Q: An exposed tryptophan, flanked by a tyrosine and an arginine, marks this site on the TRAM domain of RimO, the ribosomal protein uS12 methylthiotransferase of Nitrosomonas europaea.

The target sequence is: KRLAGKKGRILKVLVDTVDENGVIARSYADAPEIDGVVYIEPDFSIKPGDWVDVRITRTGIHDLWAKKI

The starting minibinder, 81 residues long, is: SDAAKDRYISKLREKYPGSPRVQELLDRIDGLFSRLSDDQKEEVVELLMGAALRSQIEKLSQAEADARAERTLQEALRIIQ

Here is the predicted structure of the unmutated complex.
Amino acid sequence: KRLAGKKGRILKVLVDTVDENGVIARSYADAPEIDGVVYIEPDFSIKPGDWVDVRITRTGIHDLWAKKI
Amino acid sequence: SDAAKDRYISKLREKYPGSPRVQELLDRIDGLFSRLSDDQKEEVVELLMGAALRSQIEKLSQAEADARAERTLQEALRIIQ
């Protein structure tokens, strides 16, 4: 299954890593079949282990791009 | 921004030194970037960010990592067209 239907949606994601290149996070809502991760622009106010709300801006086959709300 | 583009391209060149295809795609993106509208630049930087962040994920085989980078960079070039 593809992630194409999620653009524009708000998801809550769990942050894995934060550095100067950006934020890597994961969605766990009904998504055991999601192979990809969530990419967010750099934001050092976010910490690993945080849950953050994001709006999906782009979908790939296995990953998502998003912006923090 | 142009600084963000340079950062991500530099990271991707470092992460995929053994893939001539990735290096070629990066050269094309870099060479065409200044001609893009602000909206196109933002989309391309977003794709470059995703590719750079994906390169940090340690669980992918090199072949899978190369293929994902190529796909994302090809999408960036489609925006440039």

How do they meet?

A: Mainly through the binder's third helix, which lies across the strands bearing target W65, Y39 and R58. All structures and binding effects here are computed, not measured. Each round makes replacements in the parent sequence, meaning the best binder so far, and is judged against it.

Q: Round 1 is Y8T+Q56N. Binder Y8 rests on target N21 and hydrogen-bonds to its backbone, while Q56 hydrogen-bonds to target D19 and N21. Is binding impaired?

A: Yes, it is predicted to be. No reliable pose emerges. The shorter side chains may fall short of their partners, but neither can be blamed separately. The starting design stays.

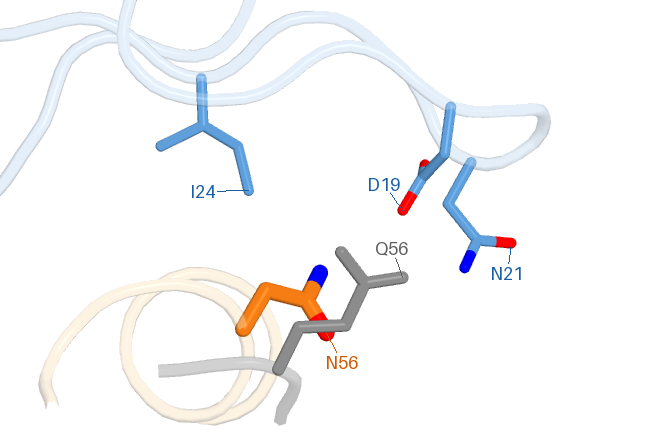
Binder Q56N near target D19, N21 and I24, with the old side chain gray, the new one orange and target residues blue. Throughout, dashed lines are the polar contacts of just the one model drawn; the discussion ignores those that don't recur across predictions.

Q: Round 2 is G50Y, where the third helix grazes target Y39 and W65. True or false: this variant binds less tightly than the parent sequence.

A: True, predicted binding is far weaker, and the replacement is dropped. The binder cannot be placed with confidence. Glycine probably lets the helix sit close to those rings, leaving no room for tyrosine.

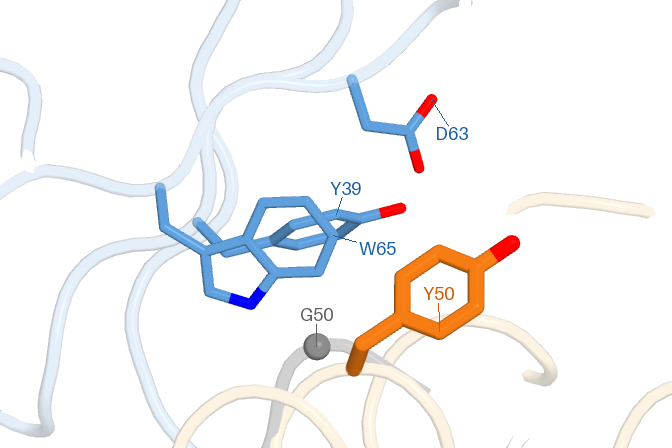
Binder G50Y with target Y39, D63 and W65.

Q: Round 3 is K11L+Q56K. K11, in the first helix, brushes target N21, and Q56 hydrogen-bonds to target D19 and N21. Choose one label: beneficial, detrimental or neutral.

A: Beneficial, by prediction, so both enter the parent sequence. L11 still only brushes N21, whereas K56 forms a salt bridge with D19. That charge pairing is the likelier explanation, though the replacements are not tested apart.

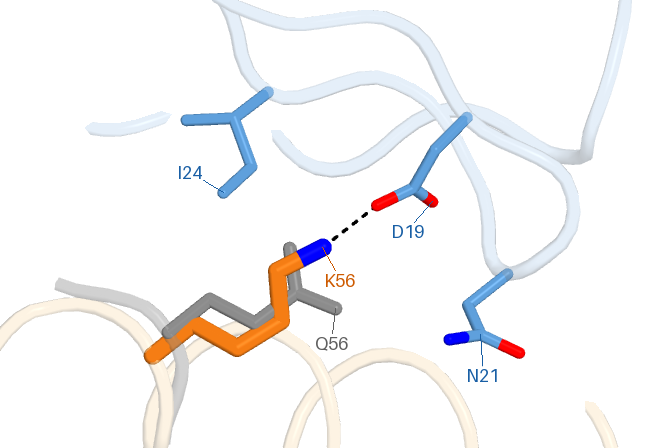
Binder Q56K with target D19, N21 and I24.

Q: Binder L47, in the third helix, leans against target R58. Tell me whether L47I, in round 4, affects binding.

A: It seems to: modelled binding weakens, and leucine stays. Isoleucine still meets R58, as binder E43 now does, while binder R68 leaves target H62. Branching next to the backbone may fit this helical position less well.

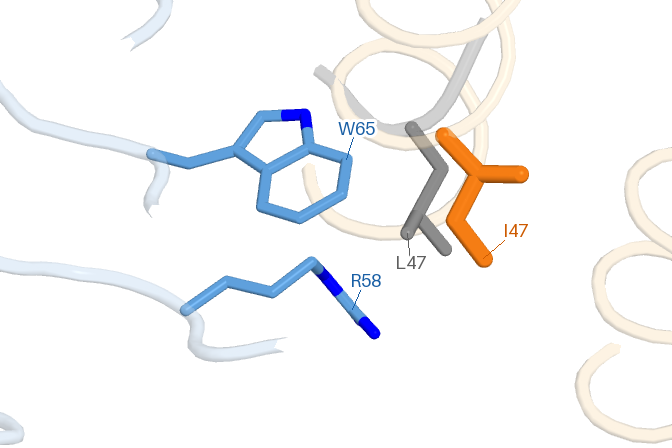
Binder L47I beside target R58 and W65.

Q: Round 5 is R54K. This third-helix arginine hydrogen-bonds to target Y39 and forms a salt bridge with target D63. Would you expect the replacement to destabilise the complex?

A: Yes, it is likely destabilised, so R54 is retained. Lysine keeps the salt bridge and touches Y39, but the hydrogen bond goes. Although binder K56 gains contact with target I24, arginine's broad, bond-donating tip seems to offer more than charge alone.

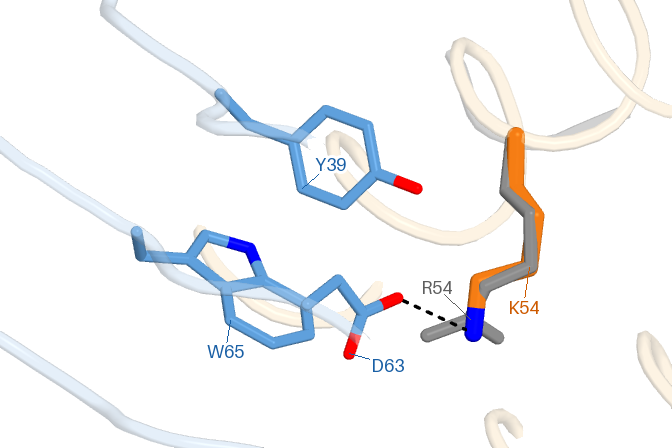
Binder R54K with target Y39, D63 and W65.

Q: Round 6 is E42D+L53Q, both in the third helix. E42 pairs with target K67, and L53 nestles among target N21, G22, I24 and Y39. Is binding impaired?

A: Yes, in the prediction, and neither is kept. D42 loses the salt bridge, presumably for lack of reach. Q53 keeps its neighbours except N21, but puts a polar amide on a largely nonpolar patch. Either could be costly.

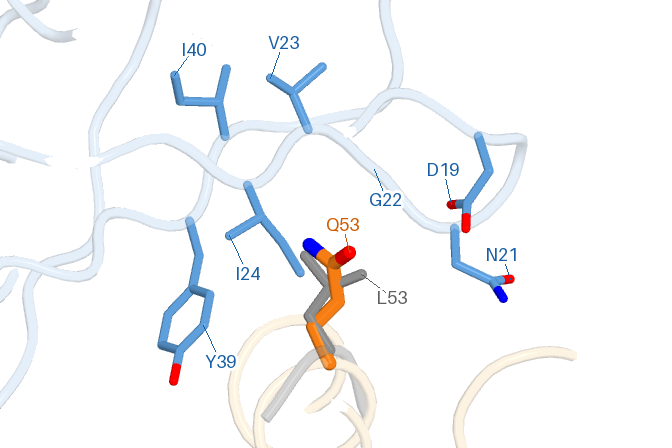
Binder L53Q among target N21, G22, I24 and Y39.

Q: Round 7 is R71E, at a fourth-helix arginine lying against target I61. True or false: the variant binds less tightly.

A: False; it is predicted to bind more tightly and becomes the parent sequence. Glutamate only skims I61 and gains no partner, so the contacts don't explain the improvement.

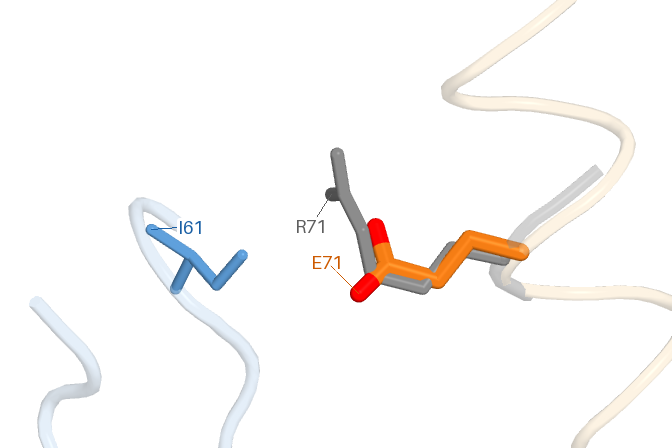
Binder R71E beside target I61.

Q: Round 8 is E42D+L53I. Again, E42 pairs with target K67, and L53 covers target N21, G22, I24 and Y39. Beneficial, detrimental or neutral?

A: Detrimental, as computed, so the parent sequence stands. I53 keeps the same neighbours and binder K56 reaches I24, but D42 loses K67 and binder M49 leaves target E41. Both E42D variants fare worse, which casts suspicion on the missing salt bridge without isolating it.

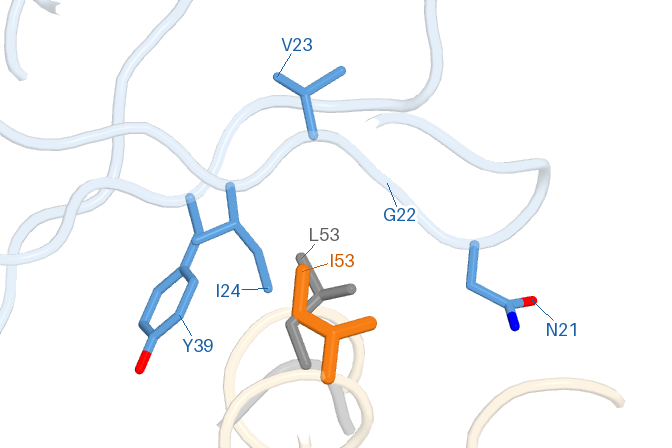
Binder L53I among target N21, G22, I24 and Y39.

Q: Round 9 is Y8R+E46W. Y8 holds target N21. E46, in the third helix, hydrogen-bonds to target T57, pairs with target R58, and lies against target W65 with a backbone hydrogen bond. Would you expect destabilisation?

A: Yes, a severe one is predicted, and both are discarded. There is no trustworthy pose to inspect. A bulky, uncharged ring probably cannot sustain glutamate's polar network, though losing Y8 may also matter.

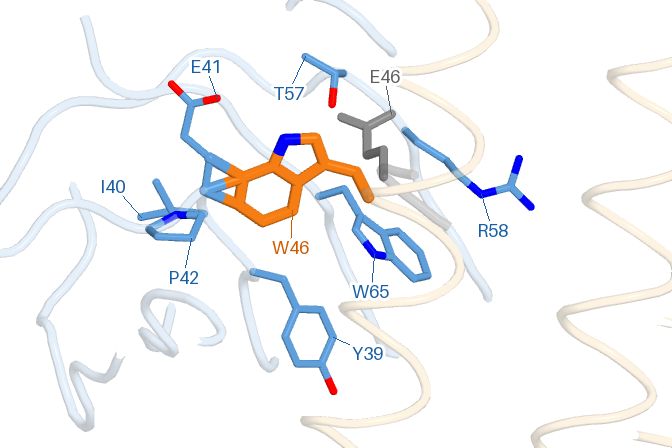
Binder E46W with target residues including Y39, T57, R58 and W65.

Q: Round 10 is R68G. In the parent sequence, this fourth-helix arginine forms a salt bridge with target D63. Tell me whether binding is affected.

A: It doesn't appear to be in the prediction, and the parent sequence stays. G68 has no lasting target contact, and binder L11 slips off target N21. The bridge may be dispensable because binder R54 also pairs with D63.

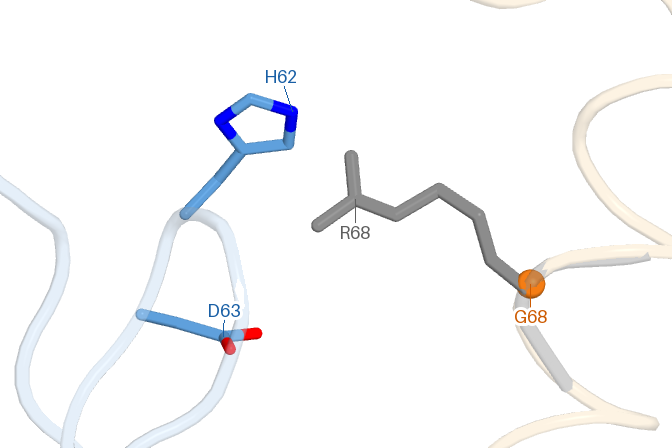
Binder R68G with target H62 and D63.

Q: Binder E75, also in the fourth helix, forms a salt bridge with target R58. Is binding impaired by E75R in round 11?

A: Not at all; predicted binding is enhanced, and R75 is carried forward. It brings a positive charge close to R58 but hydrogen-bonds to the backbone of target T59, while binder L11 loses touch with target N21. The new bond may outweigh the repulsion.

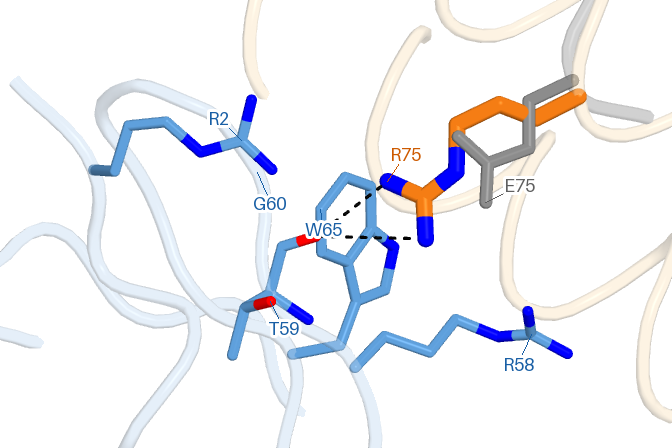
Binder E75R with target residues including R58, T59 and G60.

Q: Round 12 is D27S+A52Y, in the second and third helices. Neither original residue touches the target consistently. True or false: this variant binds less tightly.

A: True, far less tightly by prediction, so it is set aside. S27 stays clear of the target and Y52 just grazes target N21. The pose shifts, and binder E46 loses its hydrogen bond to target T57, its bridge to R58 and its packing against W65. That disruption plausibly explains the loss.

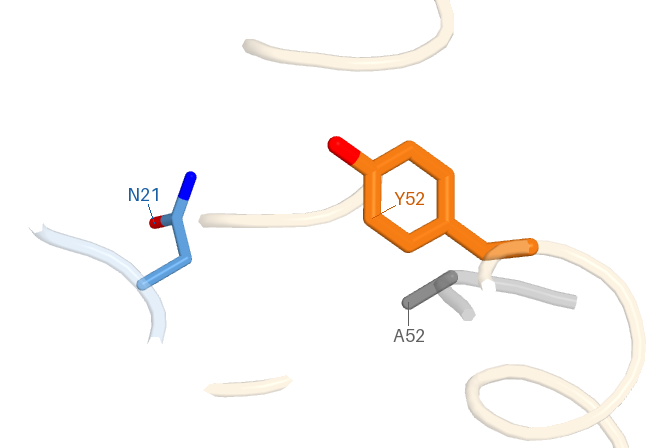
Binder A52Y near target N21, with the old binder laid onto the new pose.

Q: Round 13 is L47F, at the leucine resting on target R58. Which label fits: beneficial, detrimental or neutral?

A: Strongly detrimental, as modelled, and leucine remains. The ring touches target R58 and W65, and binder R7 bonds to the backbone of target E20. However, binder R68 leaves target H62, and binder R75 moves away from R58. The extra bulk may displace the fourth helix.

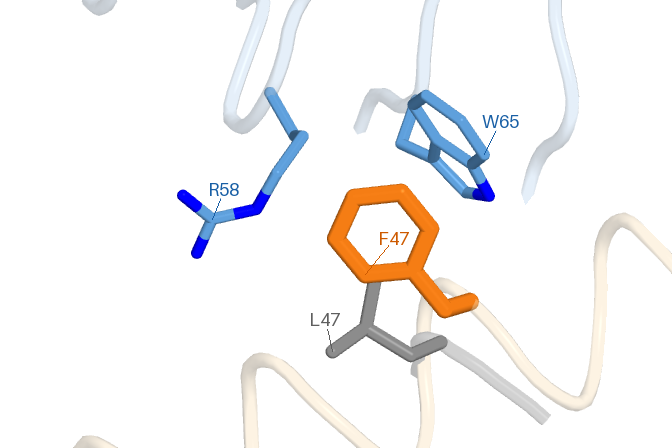
Binder L47F beside target R58 and W65.

Q: Round 14 is E46D+L53V+I57V. E46 engages target T57, R58 and W65, L53 covers target N21, G22, I24 and Y39, and I57 touches target I24 and V37. Tell me whether binding changes.

A: It seems to: predicted binding weakens sharply, and none is kept. D46 retains R58 and the W65 backbone bond but loses T57. V53 loses G22, while V57 adds a backbone hydrogen bond with target R26. Binder L47 and M49 also lose contact with target R58 and E41, respectively. Shortening all these side chains probably loosens the helix's fit.

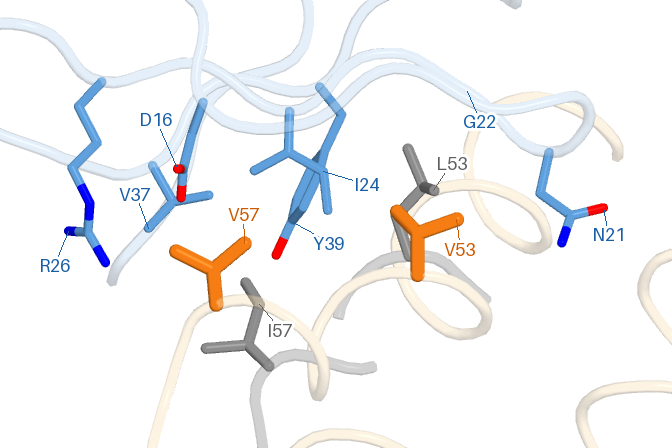
Binder L53V+I57V with target residues including I24, R26, V37 and Y39.

Q: Round 15 is S10A+L32N+A52Y, in the first, second and third helices. None of the old residues has a regular target partner. Would you expect the complex to be destabilised?

A: No, it is likely stabilised, and this becomes the parent sequence. A10 and N32 remain off the interface, while Y52 settles on target N21 in place of binder L53. Binder E46 gains a salt bridge with target K67, giving up its T57 bond and W65 packing. Since A52Y also appears in round 12, its effect may depend on its companions, and no single replacement earns the credit.

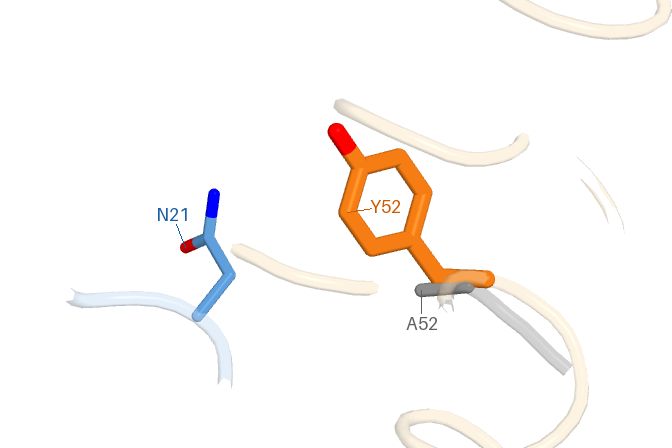
Binder A52Y beside target N21.

Q: Round 16 is D27S alone, at a second-helix position with no persistent target contact. Is binding impaired?

A: No, it is predicted to be preserved, and the parent sequence is unchanged. Serine finds no partner either. D27S thus seems harmless here, even alongside Y52, although the background differs from that of round 12.

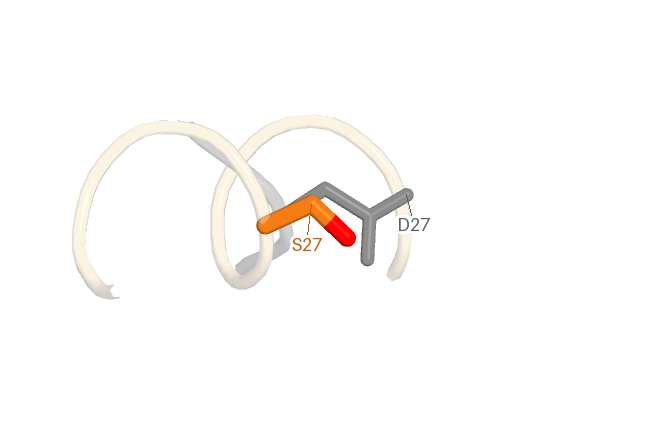
Binder D27S, with no target residue near enough to be drawn.

Q: Round 17 is Q40E+E43Q+S55G, all in the third helix. E43 lies against target R58, while the others lack stable target contacts. True or false: the variant binds less tightly.

A: True, computed binding is much weaker, and all are dropped. Q43 hydrogen-bonds to R58, and E40 and G55 find no partners. Binder R7 pairs with target E20, while binder R68 loses target D63. Removing a negative charge beside R58 could hurt, as could a helix-loosening glycine.

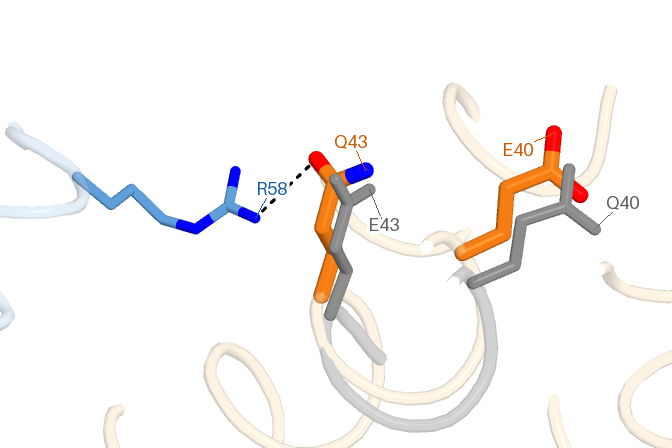
Binder Q40E+E43Q with target R58.

Q: Round 18 is R68A. The arginine now touches target H62 and pairs with target D63. Choose: beneficial, detrimental or neutral.

A: Neutral, by prediction, so the parent sequence keeps R68. Alanine gives up these contacts, which suggests, as glycine does, that they contribute little.

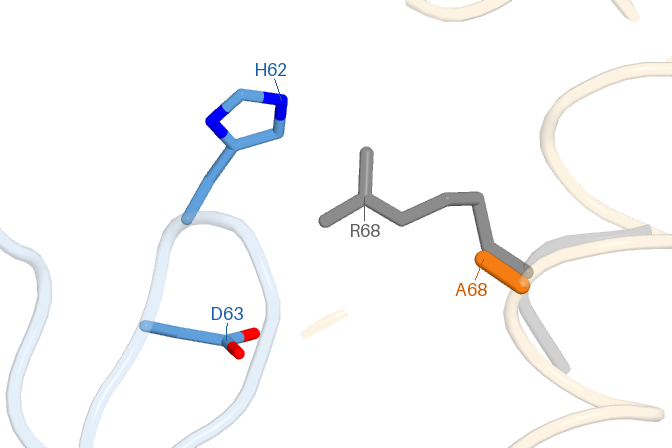
Binder R68A with target H62 and D63.

Q: Round 19 is L47F+R54E. L47 rests on target R58, and R54 pairs with target D63. Would you expect this to destabilise the complex?

A: Yes, it is likely much less stable, and neither is adopted. F47 still touches R58, but E54 sets a negative charge beside D63. Binder R68 loses D63 too, while binder R7 pairs with target E20. Repulsion is a plausible cause, but L47F alone is already very unfavourable in round 13.

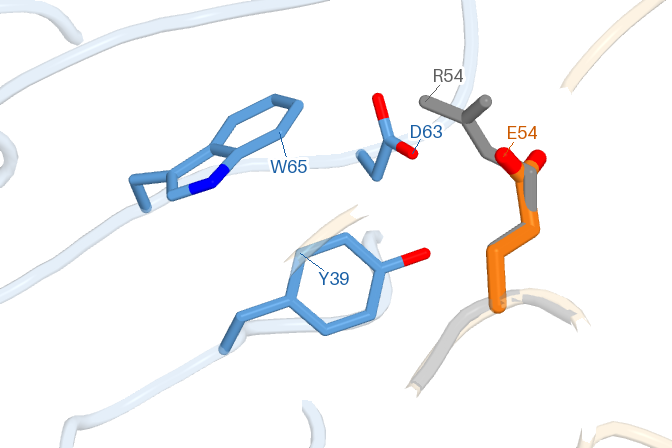
Binder R54E with target Y39, D63 and W65.

Q: Which design comes out best overall?

A: The one from round 15, carrying S10A+K11L+L32N+A52Y+Q56K+R71E+E75R. It is predicted to bind far better than the start, with a confidently modelled interface.

Its sequence is: SDAAKDRYIALLREKYPGSPRVQELLDRIDGNFSRLSDDQKEEVVELLMGAYLRSKIEKLSQAEADARAEETLQRALRIIQ

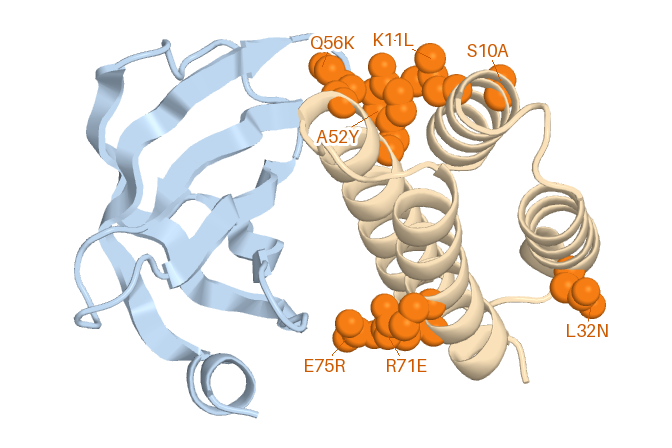
The whole final complex, with the target pale blue, the binder pale orange and side chains that differ from the start as orange spheres.

Q: What does this target want from a binder?

A: The predictions favour a closely fitted third helix. Tiny G50 faces target Y39 and W65, and L47 suits target R58 better than isoleucine or phenylalanine does. Nonpolar M49, L53 and I57 cover the strand surface around target I24, V37 and Y39, though their separate contributions are untested.

Around that core, they favour long, charged side chains: binder E42, E43 and E46 toward target K67 and R58, R54 toward target D63, and K56 toward target D19. Of these, only R54 is tested alone. Aromatic Y8 and Y52 meet the target's N21 loop, with Y52 apparently dependent on context. The fourth helix does better with E71, and with R75 reaching the backbone of target T59, while R68 is dispensable.

The predictions argue against bulky rings at binder positions 47 and 50 and lysine at 54. With less certainty, because those replacements come in combinations, they also argue against giving up Y8 or L53, reversing the charge at 54, and shortening or neutralising the third helix's interface glutamates.